Researcher: A methionine on a helix stands out in a binding site made mostly of strands. It belongs to our target, the chemotaxis protein CheW from Myxococcia.

The target sequence is: MAEPRAAGDDRIVQLAAFRVGDQGYVIDIMRIREIVNPQKLTAVPGTSPLIEGVINLRGVIIPMLDLRKRFALPPAPRTRTTKFVIVSLDRRLMGIIVDEMLEVVRLPRSMLKPAPGMAGRKEQGLVVGMCQWQENLLLLLDLKKVLAPAFLELDDTSAGDATGKE

The starting minibinder, 79 residues long, is: NDEEREDFLSFLDWVLRYFDENPGSLDSNDIFAAQLMLARAEQIEEMIRDGVDFGFTEEELRAYRRAKRQARRYLRRAQ

Predicted structure:
């Protein structure tokens, strides 16, 4: 009989890496639905200032958060590398604006470390882990917390369907 | 299963449109899209090996195989 050891928990995770400001971040690739070049954003009065606006993507209205603003970074002009990353969370499409997509990172799950000592950082409470990839430290985002402003502000249309209840 | 199937098919549709609209481009976004396609394919195939039945149609399987082939071609050219 074989006893499962740490090797049974050391599966490969695949993460999408991107940059906001001078810092690299990762999210689970299974959350990404598409990546598009910046489009005109339609401002929605009365929403959180963290919501830059919405886009209409083939008939679906998608709220977009600027991660520079979410992390309280100085504003910067958008460039040729700026991307809108459309993600799916709880059956909703939402978007984040990032400064640059980097690469898909593959690493053993054991290389994801907790992110202790985030006190005083602008990302405090929004990061759930970290990993060293080559010569870069990458921070694993908690997408639910990052996207919470979009979740609460534009929530009324089909929240029940996201849980499978009607 | 049905949610994951529809999420993957939506992603697959985007990837195929992306490659069709950017033929011959080799910038970093094309490399990333190709990497993402192959990574998502690996996850779907792992789920199938674990017993998940997505019920893909023959047309969907052809689109899936084409997207993987295009992603591999992009990655080979980027070297």
């Amino acid at each position: 009989m074989a006893e499962p050891r740490a090797a049974g928990d050391d599966r490969i995770v695949q993460l999408a890496a991107f940059r906001v400001g001078d810092q690299g971040y990762v999210i689970d690739i299974m959350r990404i639905r598409e990546i598009v070049n910046p489009q005109k954003l339609t401002a929605v009065p009365g929403t959180s200032p963290l919501i830059e606006g919405v886009i209409n993507l083939r008939g679906v209205i998608i709220p977009m958060l600027d991660l520079r603003k979410r992390f309280a970074l100085p504003p910067a002009p958008r460039t040729r590398t700026t991307k809108f990353v459309i993600v799916s969370l709880d059956r909703r499409l939402m978007g984040i604006i990032v400064d640059e997509m980097l690469e898909v990172v593959r690493l053993p799950r054991s290389m994801l470390k907790p992110a202790p000592g985030m006190a005083g950082r602008k990302e405090q409470g929004l990061v759930v882990g970290m990993c060293q990839w080559q010569e870069n430290l990458l921070l694993l985002l908690d997408l639910k917390k990052v996207l919470a402003p979009a979740f609460l502000e534009l929530d009324d249309t089909s929240a029940g369907d996201a849980t499978g209840k009607e | 299963n049905d949610e994951e199937r529809e999420d993957f098919l939506s992603f697959l549709d985007w990837v195929l449109r992306y490659f069709d609209e950017n033929p011959g481009s080799l910038d970093s976004n094309d490399i990333f899209a190709a990497q993402l396609m192959l990574a998502r394919a690996e996850q779907i195939e792992e789920m199938i090996r674990d017993g998940v039945d997505f019920g893909f149609t023959e047309e969907e399987l052809r689109a899936y195989r084409r997207a993987k082939r295009q992603a591999r071609r992009y990655l080979r050219r980027a070297q």

Modeller: All the structures and outcomes here are computed predictions, plausible but unverified by measurement. The binder's first helix places Asp7, Trp14 and Arg17 along the target strand from Arg33 to Ile35. Its second helix sets Phe32 and Leu36 on a largely hydrophobic patch, while Arg40 and Gln43 meet that methionine, target Met30.

Researcher: What would you anticipate from F11Y/F32Y in the binder?

Modeller: A large predicted decline. In the starting design, binder Phe11 grazes target Ile32 and Arg33, while binder Phe32 nestles against target Ala16, Ile35 and Met101 through Val104. With both tyrosines, the binder cannot be placed reliably. Burying a hydroxyl in that patch may be costly, but neither mutation is isolated.

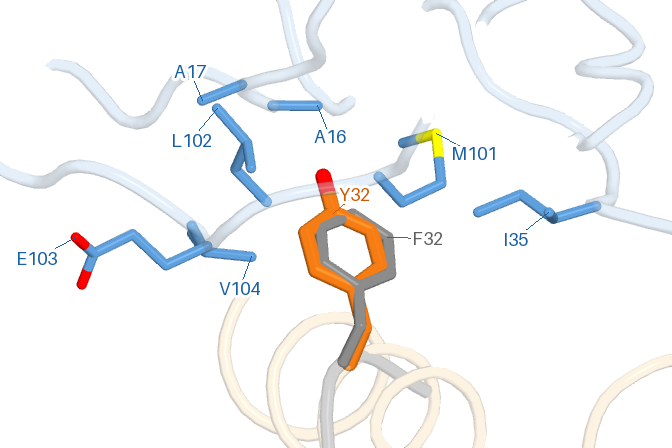
F32Y is shown with the old side chain gray, the new one orange, and target residues including Ile35, Met101 and Val104 blue. These views use one predicted model apiece and draw its polar contacts as dashes; the text follows the consensus of the predictions, so the two can differ.

Researcher: Does F11L/A39I push affinity up or down?

Modeller: Far down, in the prediction. Binder Ala39, on the second helix, hydrogen-bonds through its backbone to target Gln14. Such a close approach may leave no room for isoleucine. However, this design has no dependable bound structure, and replacing binder Phe11 could also be responsible.

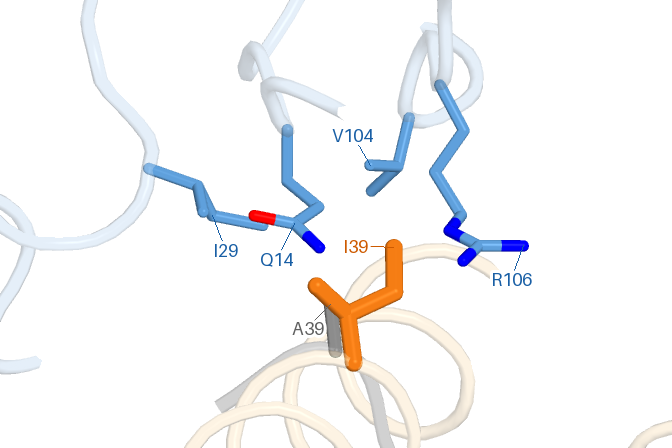
A39I is shown with target Gln14, Ile29, Val104 and Arg106.

Researcher: Predict the consequence of Q35K for target engagement.

Modeller: Probably weaker engagement. Binder Gln35, on the second helix, hydrogen-bonds to the backbone of target Val104. Lysine trades that bond for a salt bridge with target Glu103, and binder Trp14 loses its bond to the backbone of target Ile35. I infer that these backbone bonds are worth more than the new charge pair.

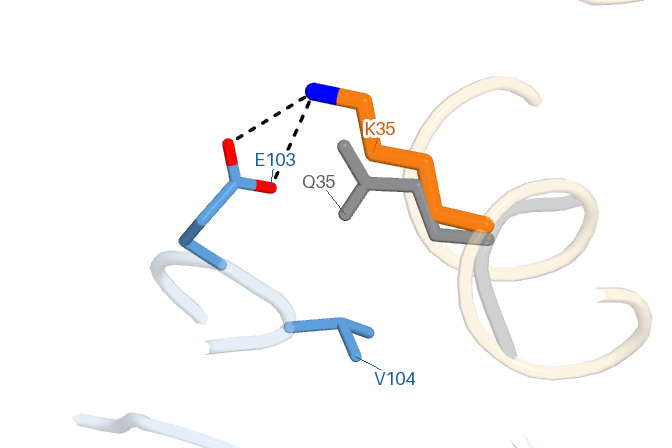
Q35K is shown with target Glu103 and Val104.

Researcher: Is binding increased, decreased or unchanged with R40Y/E42Y?

Modeller: Greatly decreased, as modelled. Binder Tyr40 still rests on target Ile29 and Met30, but hydrogen-bonds to target Arg33 instead of the Ile32 backbone. On the same helix, binder Glu42 bonds to target Gln14 and pairs with Arg106, whereas tyrosine only brushes Gln14. Binder Trp14 also loses its backbone bond, so several losses may add up.

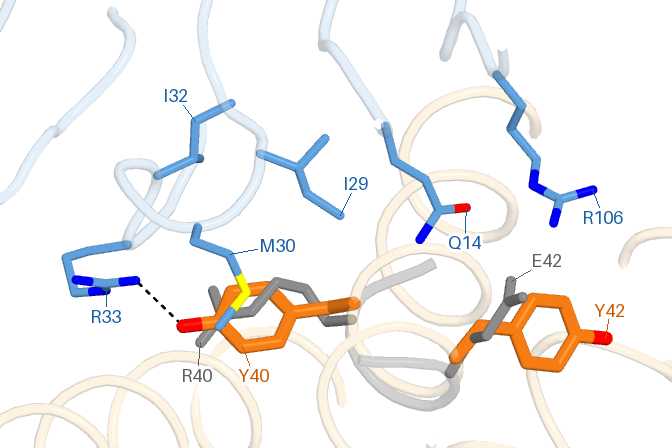
R40Y/E42Y is shown with target Gln14, Ile29, Met30, Ile32, Arg33 and Arg106.

Researcher: Briefly, how does E42Q change binding?

Modeller: It erodes predicted binding. Glutamine is about the size of glutamate but neutral, and both the salt bridge to target Arg106 and the hydrogen bond to target Gln14 disappear. That suggests the negative charge is useful here.

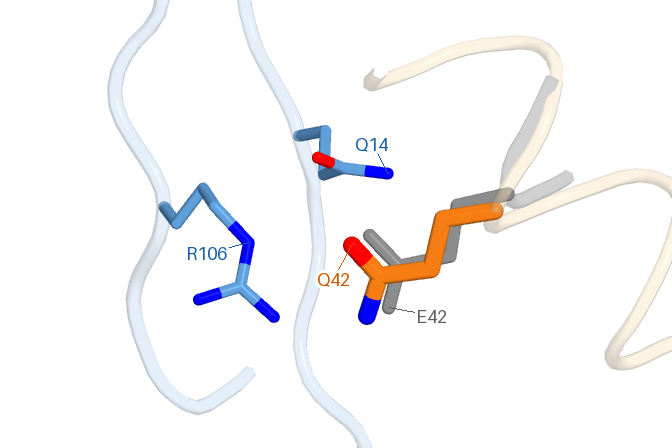
E42Q is shown with target Gln14 and Arg106.

Researcher: What outcome would you expect from L36I/E42D?

Modeller: A steep decline in computed binding. In the current lead, still the starting design, binder Leu36 lies against target Ile29, Ile32 and Val104. Isoleucine branches nearer the backbone, and aspartate shortens the reach toward target Arg106. Either could spoil the fit, but the resulting complex is too uncertain to tell.

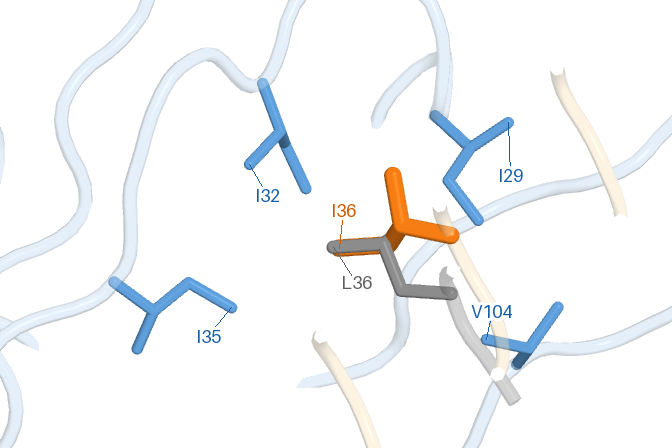
L36I is shown with target Ile29, Ile32, Ile35 and Val104.

Researcher: Which way does L36R/L38N move affinity?

Modeller: Sharply down, by prediction, with no convincing placement on the target. Binder Leu38 has no lasting target contact, though asparagine there may weaken the second helix. Arginine replacing binder Leu36 would bring a charge onto hydrophobic surface, another plausible cause.

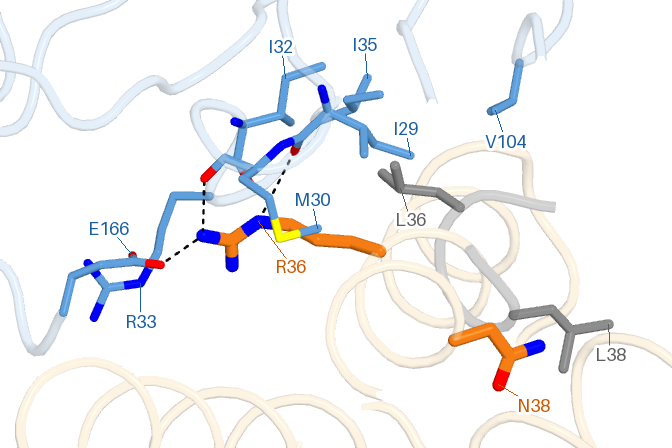
L36R/L38N is shown with target residues including Ile29, Ile32, Ile35 and Val104.

Researcher: What do you predict for engagement with F11Y/L36M?

Modeller: Probably much weaker engagement. Binder Tyr11 gains contact with target Arg33, but binder Met36 lets go of target Val104 while keeping Ile29 and Ile32. The hydrogen bonds from binder Trp14 and Glu42 also vanish. The pair may subtly change how both helices sit.

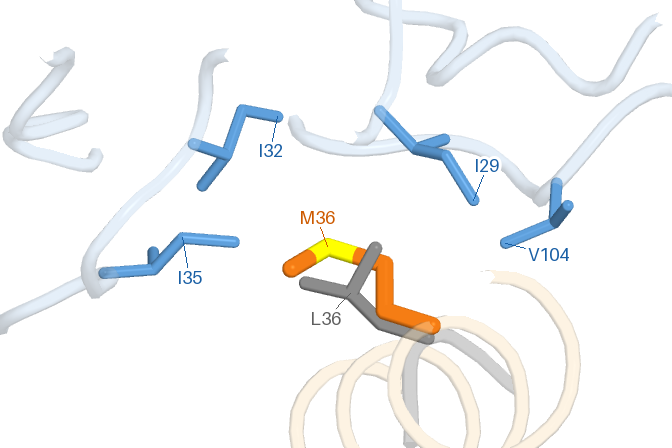
L36M is shown with target Ile29, Ile32, Ile35 and Val104.

Researcher: How would you classify the effect of R40K?

Modeller: Predicted binding is increased, and this becomes the current lead. Binder Arg40 bonds to the backbone of target Ile32 but lies near the like-charged target Arg33. Lysine bonds to the backbones of target Ile29, Met30 and Ile32 and avoids that close encounter. Its compact ammonium group probably suits this cluster of carbonyl oxygens. Elsewhere, binder Glu3 and Asp7 gain hydrogen bonds to target Arg91 and Ser88 respectively, while binder Arg17 loses its salt bridge to target Glu34 and binder Glu42 its bond to target Gln14.

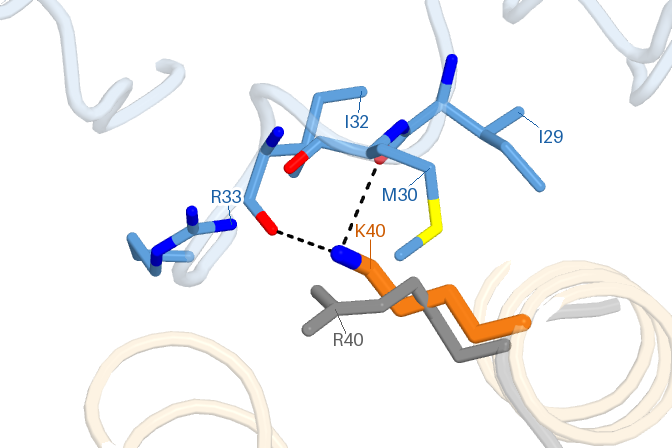
R40K is shown with target Ile29, Met30, Ile32 and Arg33.

Researcher: What does adding N29F/F32I do to binding?

Modeller: It boosts modelled binding, and both mutations join the current lead. Binder Asn29, early in the second helix, touches only target Lys83, whereas phenylalanine also reaches target Ile35 and Met101. Binder Ile32 keeps just target Met101 and Leu102, and binder Leu36 slips off target Ile32. The new ring may outweigh the lost packing, though the two mutations are not separated.

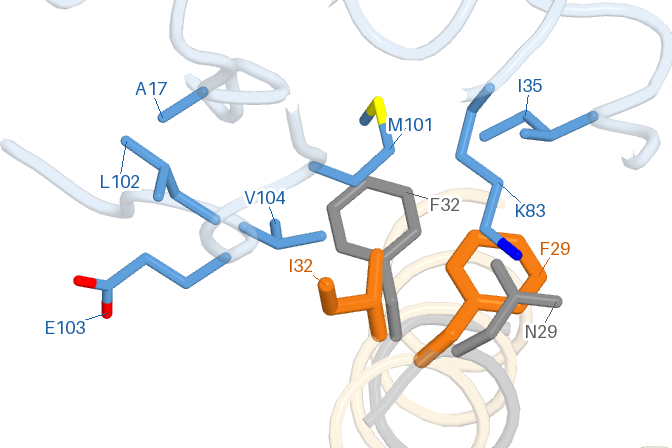
N29F/F32I is shown with target residues including Ile35, Lys83, Met101 and Leu102.

Researcher: If you tried L36F/E42V, what would you anticipate?

Modeller: A large decline in expected binding. Binder Phe36 touches more of the target than leucine does, adding Ala16, Ile32, Ile35 and Met101, and binder Asp50 pairs with target Arg11. But binder Val42 cannot keep the salt bridge to target Arg106. That loss, or crowding by the ring, may outweigh the extra contacts.

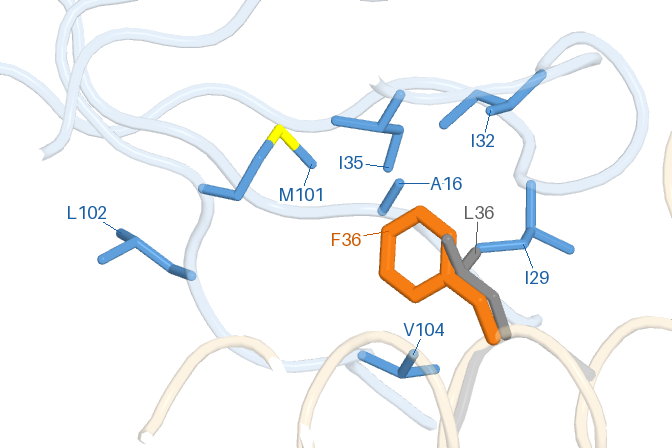
L36F is shown with target residues including Ala16, Ile29, Ile35 and Val104.

Researcher: I'd welcome your opinion on whether Q43F moves affinity up or down.

Modeller: Neither direction, the prediction suggests, so the current lead keeps glutamine. Both side chains lean on target Met30, and binder Glu42 regains its bond to target Gln14 without evident benefit. The ring seems to add little to the existing contact.

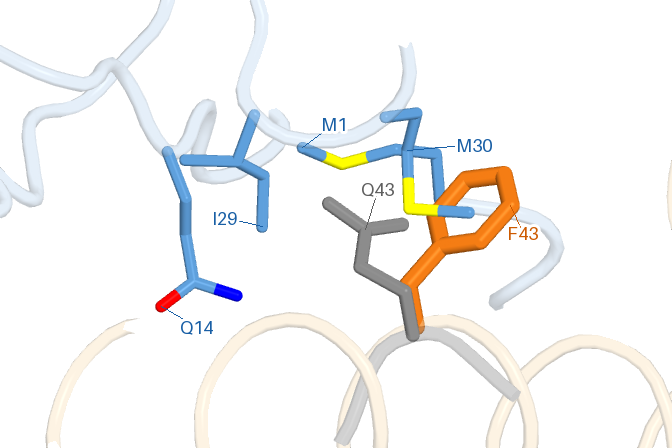
Q43F is shown with target residues including Gln14, Ile29 and Met30.

Researcher: What is the consequence of R17P/D50E for engagement?

Modeller: Probably weaker engagement. Binder Arg17 lies against target Arg58, a contact proline gives up. On the second helix, binder Glu50 forms a salt bridge with target Arg11, which aspartate scarcely reaches, but binder Phe29 loses target Met101. Proline lacks a backbone NH and may distort the first helix, which could outweigh the new bridge and extra packing by binder Leu36.

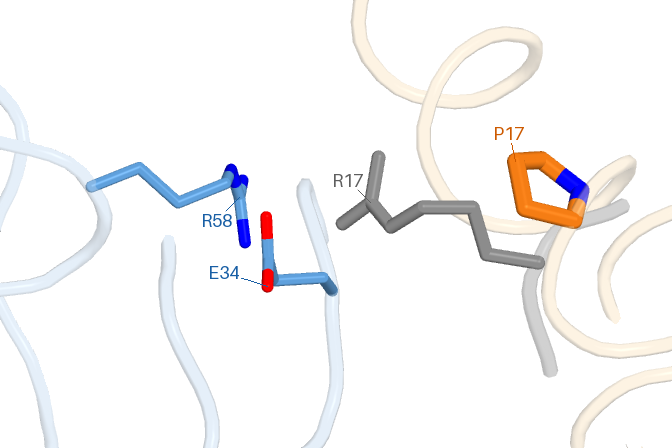
R17P is shown with target Glu34 and Arg58.

Researcher: Does F11V/I44V leave binding increased, decreased or unchanged?

Modeller: Greatly decreased, as computed. Binder Val11 does contact target Arg33, but Val44 on the second helix loses isoleucine's faint touch on target Met30. Binder Glu3 also loses its salt bridge to target Arg91, and binder Leu36 its contact with target Val104. Two smaller side chains might support the binder's own fold less well.

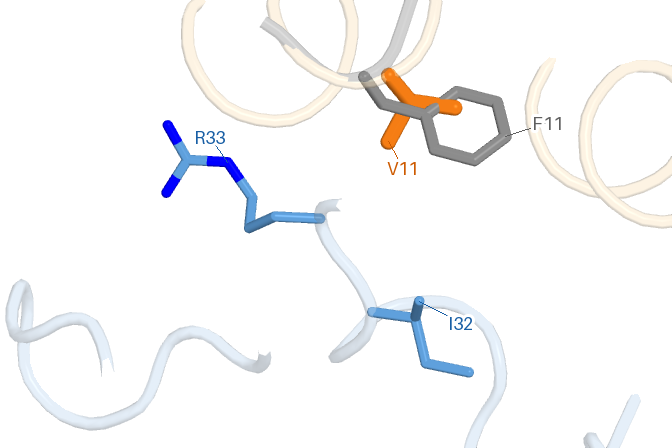
F11V is shown with target Ile32 and Arg33.

Researcher: How does W14N/R17Y affect binding?

Modeller: It severely erodes predicted binding. Binder Trp14 covers target Glu34 and Ile35 and bonds to the latter's backbone, while binder Arg17 meets target Arg58. No trustworthy complex emerges with the mutations. Asparagine is probably too small to stand in for the indole ring, although the tyrosine may contribute.

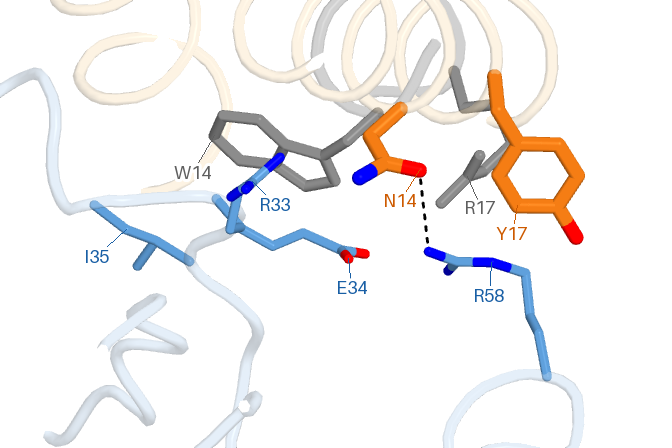
W14N/R17Y is shown with target Arg33, Glu34, Ile35 and Arg58.

Researcher: What would you expect from F11N alone?

Modeller: A large predicted decline. Asparagine gains a hydrogen bond to the backbone of target Arg33, which phenylalanine only skims. Meanwhile binder Asp7 loses its packing against that arginine, and binder Leu36 shifts from target Val104 to target Ile32. These changes hardly explain so large a drop. Perhaps the ring helps hold the binder's helices in position.

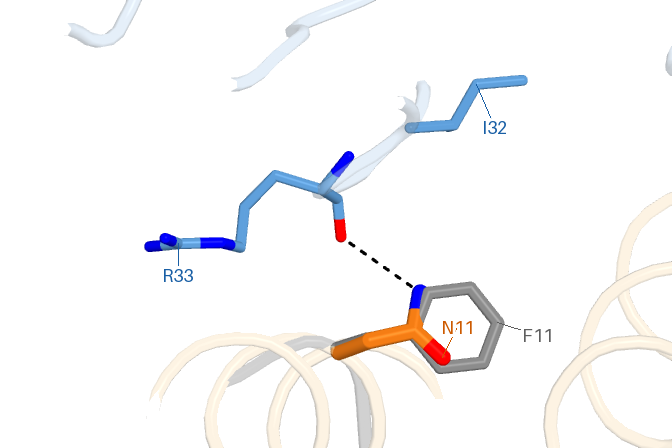
F11N is shown with target Ile32 and Arg33.

Researcher: Does I32F/A39G in the binder push affinity up or down?

Modeller: Up, in the prediction, making this the current lead. The restored binder Phe32 keeps target Met101 and exchanges Leu102 for Ala16, Ile35, Glu103 and Val104. Binder Gly39 retains the backbone bond to target Gln14 without alanine's packing. Binder Glu42 bonds to Gln14 again, and binder Leu36 moves from target Val104 to target Ile32. The ring's broader coverage is a plausible cause, but glycine's share is unknown.

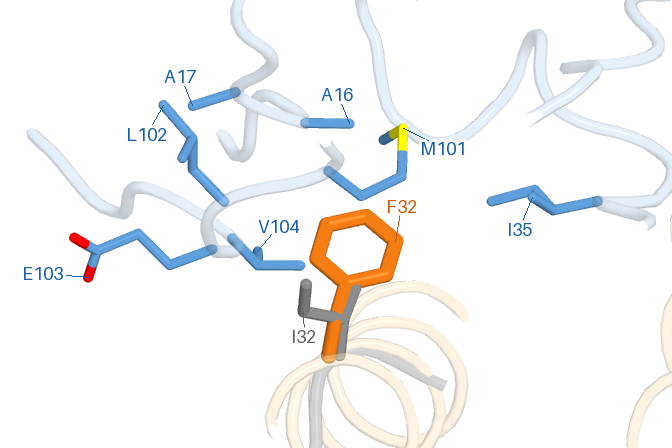
I32F is shown with target residues including Ala16, Ile35, Met101 and Val104.

Researcher: Which design is best overall?

Modeller: That one, which carries N29F/A39G/R40K relative to the start and is predicted to bind far better, with a confidently modelled interface.

Its sequence is: NDEEREDFLSFLDWVLRYFDENPGSLDSFDIFAAQLMLGKAEQIEEMIRDGVDFGFTEEELRAYRRAKRQARRYLRRAQ

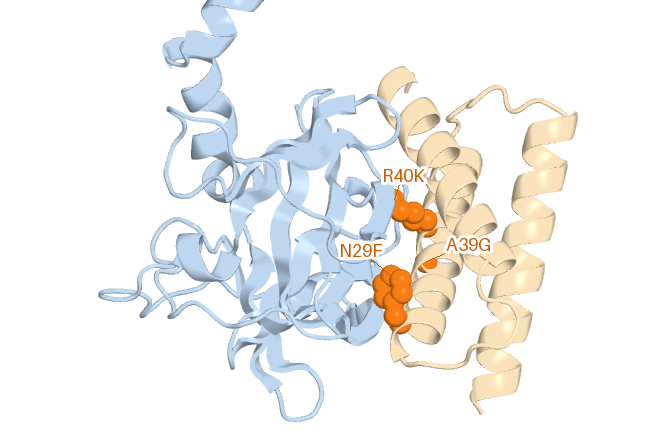
The whole final complex is shown with the target pale blue, the binder pale orange, and the N29F/A39G/R40K changes as orange spheres.

Researcher: So what does this target want from a binder?

Modeller: The predictions favor hydrophobic packing surrounded by hydrogen bonds to the target's backbone. On the binder, that means phenylalanines at 29 and 32, covering target Ile35 and Met101, with leucine at 36. Binder Trp14, Gln35 and Lys40 supply the backbone bonds, and Glu42 offers a negative charge to target Arg106. The favored designs also keep a small residue at binder position 39 and phenylalanine at 11, while 43 accepts glutamine or phenylalanine.

Single mutations argue against asparagine at binder position 11, lysine at 35 and neutral glutamine at 42. On the less certain evidence of paired mutations, the predictions also disfavor replacing binder Trp14 or Leu36, proline at 17, tyrosine at 32 or 40, and a bulky side chain at 39.